# Editing an antibody Fv against an Alteromonadales transcriptional regulator

The target is a transcriptional regulator from Alteromonadales, possibly a single domain of it.

Target sequence: MSPEFKKCVAAAGGTQKQLAEKLGITEQAVGKWKNKKIPVMRSIEIERVLGIDRSILRPDIYHANKDVA

Starting Fv, numbered sequentially along each chain: VH: EVQLLESGGDLIQPGGSLRLSCAASGVTLSNYAMSWVRQAPGKGLEWVSIIYINGSTRYADSVKGRFTISRDNSKNTLYLQMHSLRAEDTAVYYCARESLFLDMDVWGKGTTVTVSS VL: DIVMTQSPSFLSASVGDRVTITCRASQGIYSILAWYQQKPGKAPKLLIQAASTLASGVPSRFSGSGSGTEFTLTISSLQPEDFATYYCQQLFSPPSTFGQGTKVEIK

A model of the two together, with the target as the first chain:
Amino acid sequence: MSPEFKKCVAAAGGTQKQLAEKLGITEQAVGKWKNKKIPVMRSIEIERVLGIDRSILRPDIYHANKDVA
Amino acid sequence: EVQLLESGGDLIQPGGSLRLSCAASGVTLSNYAMSWVRQAPGKGLEWVSIIYINGSTRYADSVKGRFTISRDNSKNTLYLQMHSLRAEDTAVYYCARESLFLDMDVWGKGTTVTVSS
Amino acid sequence: DIVMTQSPSFLSASVGDRVTITCRASQGIYSILAWYQQKPGKAPKLLIQAASTLASGVPSRFSGSGSGTEFTLTISSLQPEDFATYYCQQLFSPPSTFGQGTKVEIK
């Protein structure tokens, strides 16, 4: 289970069922994210619902800091 | 029918403060991300701020530290508290609902803020 | 910040003309783009969501296409009520920036 997915589950209340309920989708759809990247559209939705910065959810797409030495 | 109605716009001197309100009907604001967008006279649209469903917020750099977005769920009302107003804040301010498809599908009629000496 | 650049900034066309407005993003935004119509003295109105999906109640003469960095709004047969300013907006990354607008005038 990826660190990003664990953060989503914790923020939703601690279960995949609770995460699915908060996002208005099935537990099976949420379960697809356990060991895969969260889809970009879902990362934006998760931020809007749960407040987790989308750059934490998809650091490969979003760069939180450009002042890299 | 979903309706948003802004109020609180006024003529004010630089350095002043205002609170804008956006009263909603036909929708529960806490089920949606809500935004403020402004438009200076004769200019284009500028995104200002958003409040997410969980209550977390984001701001444009031009207003960060001076403006605060909030909502009162019991009154079904969105607010924009503005401090340290500047001439460049002169605009019509719209509140808007963000839809589930990541767009702004419902807009208010706007309220005018004029910051002038 | 993601810069959205519209082309043209203004155009003049006749009723019945096909009108095309282009919006370019300074980086890839997938299809997370909306189009709005704004008439003088009025609030913007959503036309197109997710780059290509018509919003409810929008006439079928409006269409959107594109993904990544380049997007197009098309009016297949311009009507007198289509005199307005059109804006694109990206909602991929805050700040959710708008294009500078395209003013459409009827000849």

All structures and binding effects described here are computed predictions, not measurements.

## Step 1. Light Y30H

Light Y30H, in CDR-L1, underperforms the starting design, our first reference, by a wide margin in silico. The tyrosine rests against target V40 and I61, whereas the histidine variant cannot be placed reliably on the target. A smaller, more polar ring may be a poor partner for these hydrophobic residues in the starting pose. The reference stands.

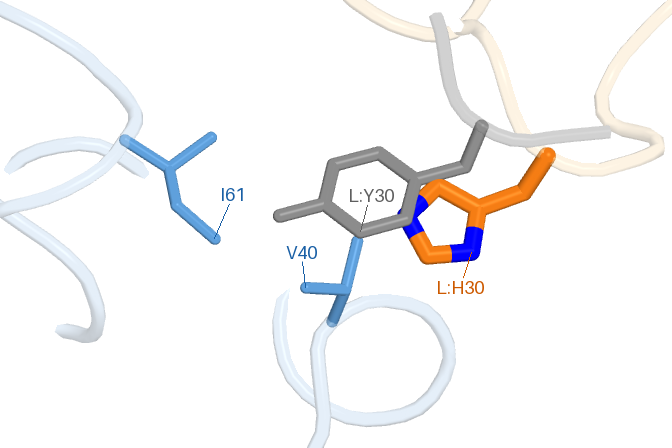
Light Y30H near target V40 and I61, with the old side chain in gray, the new one in orange and target residues in blue. The close-ups each come from a single predicted structure, whose polar contacts are dashed; the discussion ignores those that don't recur across predictions.

## Step 2. Heavy A33K and heavy R58Q

With heavy A33K in CDR-H1 and heavy R58Q in CDR-H2, the design is predicted to bind far more weakly. Heavy A33 only grazes target R48, while heavy R58 forms salt bridges with target E47 and D53. The variant has no dependable pose. Lysine could bring a positive charge near target R48, and neutral glutamine cannot form salt bridges, so either edit might be responsible. Both are discarded.

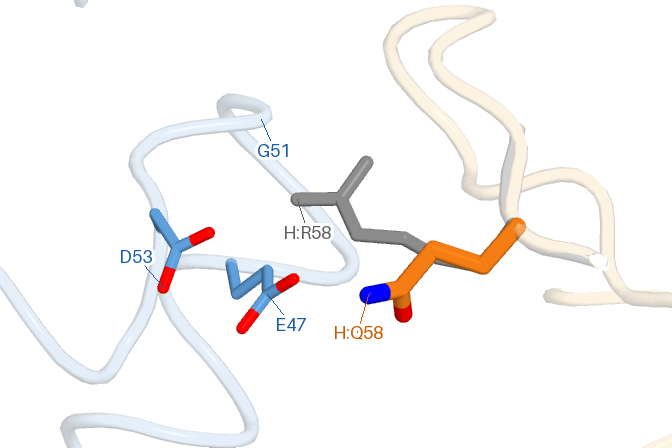
Heavy R58Q near target E47, G51 and D53, with the variant laid onto the earlier pose.

## Step 3. Heavy S99T and light P94Y

Heavy S99T in CDR-H3 and light P94Y in CDR-L3 together perform about as well as the reference in silico. Heavy S99 has a backbone hydrogen bond to target R48, which dwindles to a glancing contact with threonine. At light 94, tyrosine lies against target R54 just as proline does. The edits may each be harmless or may cancel out, and neither is kept.

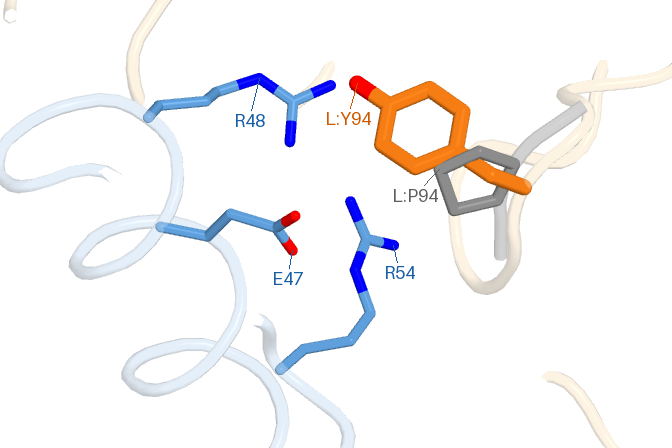
Light P94Y near target E47, R48 and R54.

## Step 4. Light Y30L

Predicted binding is much weaker with light Y30L. The tyrosine's contacts with target V40 and I61 give way to an uncertain pose, as in step 1. Leucine is hydrophobic, so that property alone seems insufficient here, and the starting pose may rely on tyrosine's reach or shape. The reference is unchanged.

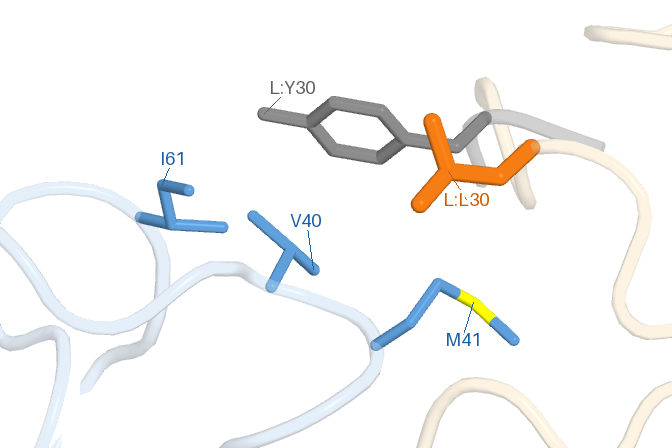
Light Y30L near target V40, M41 and I61.

## Step 5. Heavy N54Y

Heavy N54Y, in CDR-H2, underperforms in silico. The asparagine nestles against target L50 and hydrogen-bonds to its backbone, but with tyrosine the complex cannot be modelled with confidence. A compact amide suits an exposed stretch of backbone, where a bulky ring probably fits poorly. The asparagine stays.

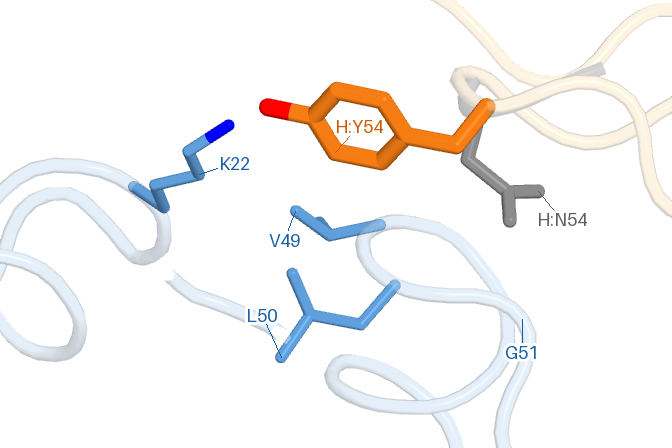
Heavy N54Y near target K22, V49, L50 and G51, with the variant laid onto the earlier pose.

## Step 6. Light P95L

The design carrying light P95L, in CDR-L3, is predicted to bind more tightly and becomes the reference. Neither proline nor leucine makes steady contact with the target. Elsewhere, heavy N54 exchanges its contacts with target L50 for a backbone-to-backbone hydrogen bond with target R48, and heavy Y52 loses its hydrogen bond to target E47. These changes do not readily explain the gain. Removing a proline may let the loop settle differently.

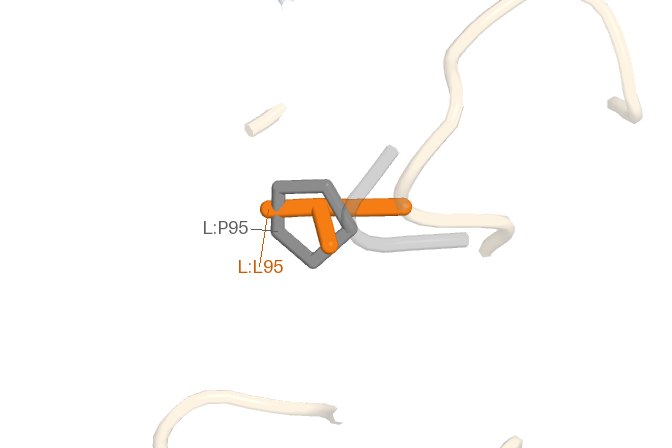
Light P95L, with no target residue close enough to be drawn.

## Step 7. Heavy F101L

Heavy F101L, in CDR-H3, leaves predicted binding essentially unchanged. Both phenylalanine and leucine merely brush target M41, so the aromatic ring seems to contribute little in this pose. The edit is not carried forward.

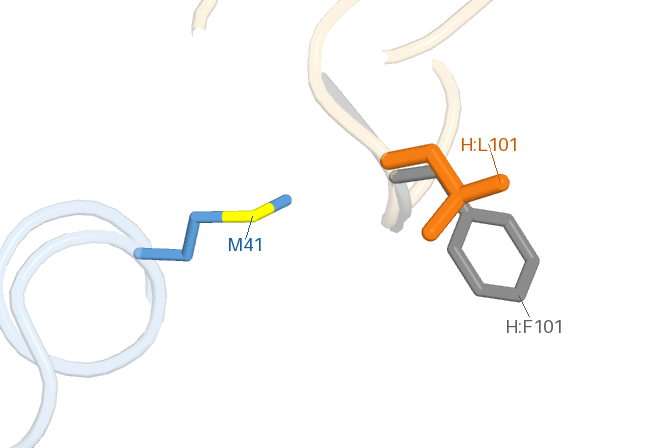
Heavy F101L near target M41.

## Step 8. Heavy L102T

In silico, heavy L102T in CDR-H3 is level with the reference. Leucine sits against target M41 and I44, while threonine instead hydrogen-bonds to target R48. CDR-H2 also adjusts: heavy Y52 switches its hydrogen bond from target R54 to E47, and heavy N54 returns from the backbone of target R48 to that of L50. New polar contacts may roughly offset the lost hydrophobic ones. The leucine is retained.

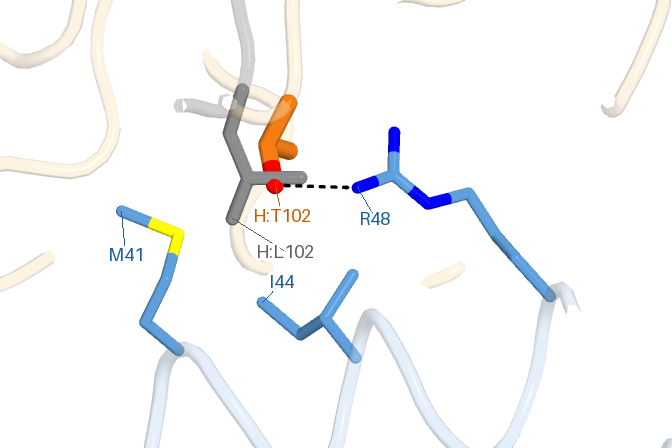
Heavy L102T near target M41, I44 and R48.

## Step 9. Light I32G

Light I32G, in CDR-L1, is predicted to bind far more weakly. The isoleucine contacts target V40, whereas glycine has no lasting contact, and the pose shifts. Heavy A33 loses contact with target R48 and heavy Y52 its hydrogen bond to target R54, although heavy R58 gains a salt bridge with target D53. Removing the side chain probably takes away a hydrophobic support and loosens the loop. The edit is dropped.

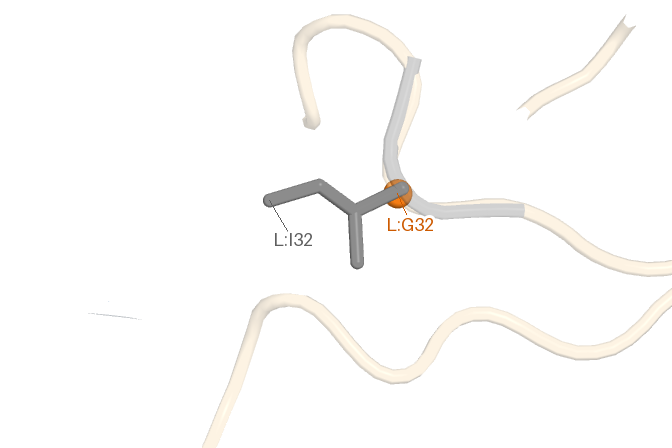
Light I32G, with the old binder laid onto the new pose and no target residue close enough to be drawn.

## Step 10. Heavy R58L and light P94E

Combining heavy R58L with light P94E gives a design that underperforms badly in silico. In the reference, heavy R58 forms a salt bridge with target E47, and light P94 touches target R54 and D67. No trustworthy pose emerges for the variant. Removing a positive charge and adding a negative one near acidic target residues could both hurt, but their effects cannot be separated. Neither edit is kept.

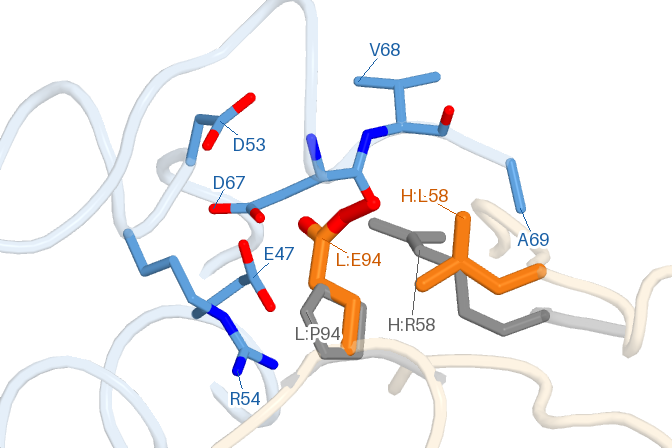
Light P94E and heavy R58L near target E47, D53, R54, D67, V68 and A69.

## Step 11. Heavy L100I and light P94Y

Heavy L100I, in CDR-H3, paired with light P94Y outperforms the reference in silico. Heavy L100 only skims target M41 and E45, while isoleucine settles against E45. Light Y94 keeps proline's contact with target R54 and, in place of target D67, meets D53 and hydrogen-bonds to it. Heavy R58 also gains a salt bridge with target D53.

Tyrosine offers both a broad surface and a hydroxyl, which plausibly suits this charged patch. Yet it also appears in the neutral pair of step 3, and neither edit is tested alone, so the credit goes to the combination. Both enter the new reference.

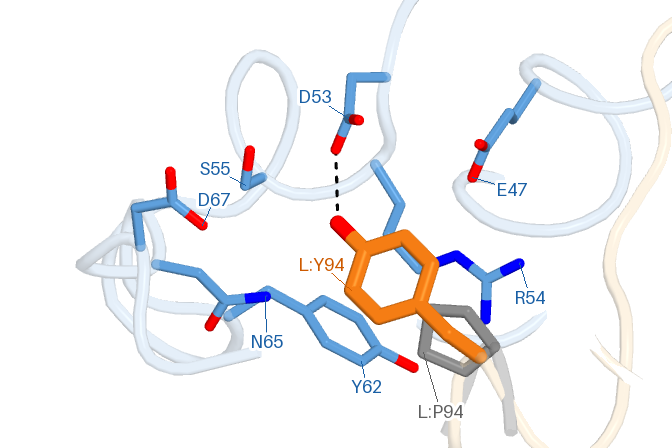
Light P94Y near target E47, D53, R54, S55, Y62, N65 and D67.

## Step 12. Light L91T

Light L91T, in CDR-L3, makes no appreciable difference to predicted binding. Either side chain has only marginal contact with target I44. Heavy F101 and heavy L102 gain contacts with target M41 and R48 respectively, but heavy R58 comes close to the like charge of target R54. These effects may balance, and the reference stands.

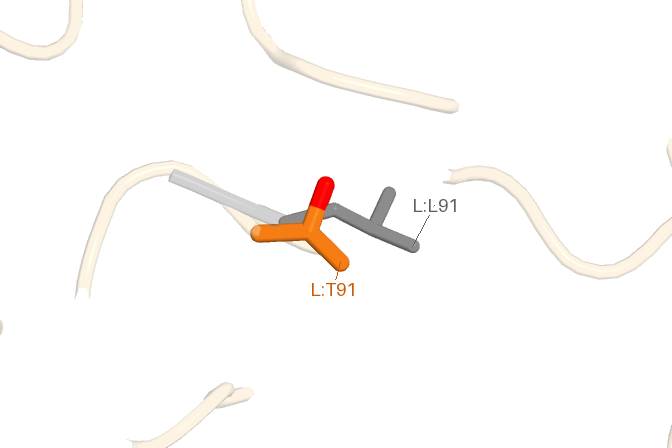
Light L91T, with no target residue close enough to be drawn.

## Step 13. Light I32V

Weaker binding is predicted for light I32V. Isoleucine contacts target V40, and the shorter valine meets target M41 instead. Light A50 also reaches target M41, while target R48 gains heavy L102 as a neighbor but loses heavy A33 and heavy N54. Together with the larger loss for glycine, this suggests that hydrophobic bulk at light 32 helps seat the Fv. The isoleucine stays.

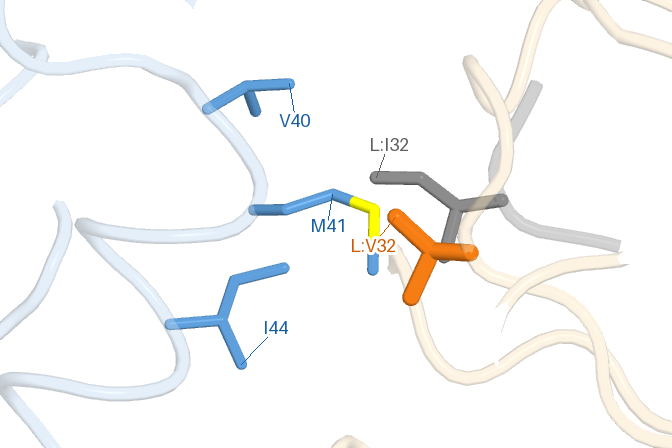
Light I32V near target V40, M41 and I44.

## Step 14. Heavy I100V and light S93T

Heavy I100V together with light S93T, in CDR-L3, underperforms sharply in silico. Isoleucine's firm contact with target E45 becomes valine's faint touch on target M41 and E45. Serine and threonine at light 93 both scarcely reach target R54. Target R48 changes neighbors as in step 13. The shorter heavy side chain may fill its space less well, but the added branch at light 93 could also disturb its loop. Both edits are discarded.

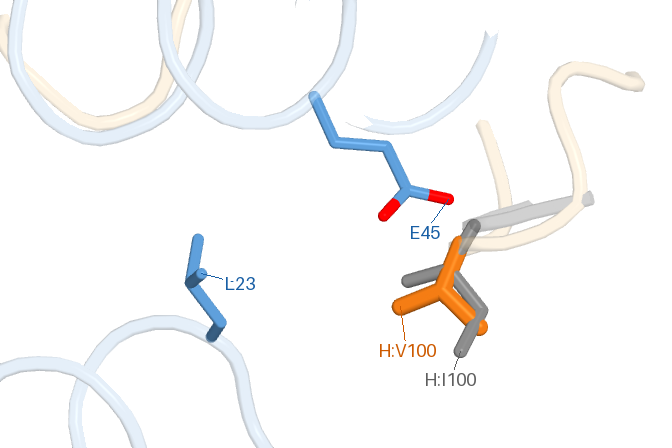
Heavy I100V near target L23 and E45.

## Step 15. Light Y30L

Light Y30L, now made on the reference from step 11, is predicted to bind more tightly and is kept. Tyrosine's contacts with target V40 and I61 are replaced by leucine's slight contact with target M41 and I44, and the pose shifts. Heavy N31 now meets target K22, heavy I50 meets target R48, and heavy Y52 meets target L50. Heavy A33 loses contact with target R48, heavy I53 its backbone hydrogen bond with R48, and heavy Y52 its hydrogen bond to target R54.

The same edit is strongly unfavorable in step 4. The intervening edits may make another pose accessible once the tyrosine is gone, so the gain probably comes from repositioning more than from leucine's own contacts.

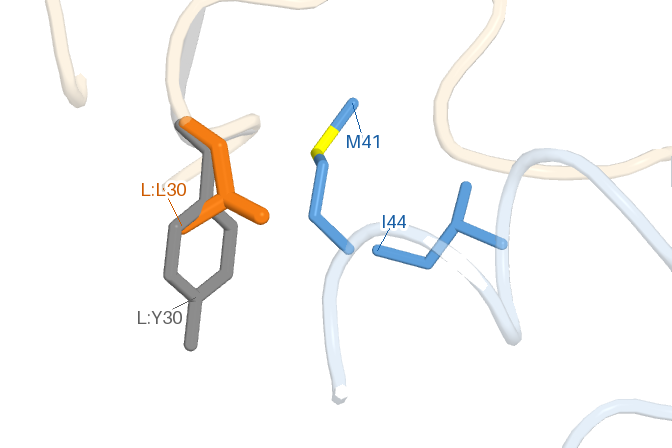
Light Y30L near target M41 and I44, with the old binder laid onto the new pose.

## The resulting design

The best design is that of step 15, carrying heavy L100I, light Y30L, light P94Y and light P95L. It far outperforms the start in silico, and its predicted interface is moderately confident.

Final Fv: VH: EVQLLESGGDLIQPGGSLRLSCAASGVTLSNYAMSWVRQAPGKGLEWVSIIYINGSTRYADSVKGRFTISRDNSKNTLYLQMHSLRAEDTAVYYCARESIFLDMDVWGKGTTVTVSS VL: DIVMTQSPSFLSASVGDRVTITCRASQGILSILAWYQQKPGKAPKLLIQAASTLASGVPSRFSGSGSGTEFTLTISSLQPEDFATYYCQQLFSYLSTFGQGTKVEIK

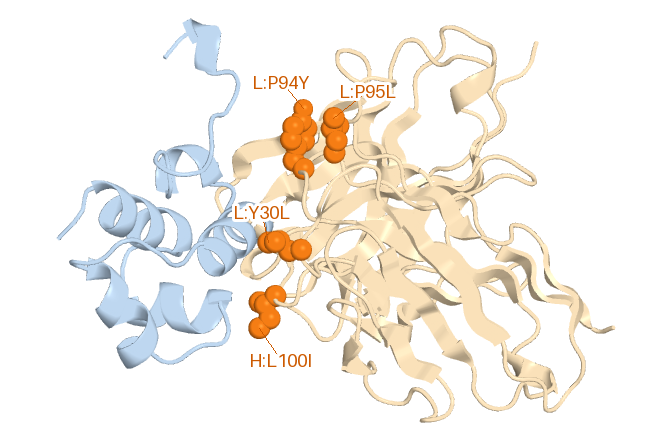
The whole final complex, with the target in pale blue, the binder in pale orange and side chains that differ from the start as orange spheres.

## What this target wants from a binder

The predictions favor surrounding the helical target residue R48. In the final pose, acidic heavy E98 forms a salt bridge with it, and the backbones of light S93 and light Y94 hydrogen-bond to it. Heavy I50, heavy Y52, heavy L102 and light L91 supply nonpolar surface around it.

Next to this center, heavy I53 and heavy N54 form backbone hydrogen bonds with target V49 and L50, and heavy N54 and heavy S56 bond to the backbone of target G51 in the adjoining loop. Compact polar side chains appear to suit heavy 54 and 56. A positive charge at heavy 58 complements target D53, although it is only ever removed alongside another edit.

Sizable hydrophobic side chains are favored at the flanks: light I32 against target M41 and I44, light F92 against target I44, and heavy I100 against target L23.

The predictions argue against shrinking light 32 or putting tyrosine at heavy 54. They also disfavor the tested pairs that remove heavy R58 or combine heavy I100V with light S93T. Light 30 depends on context, with tyrosine favored in the starting design and leucine once CDR-L3 and CDR-H3 have changed.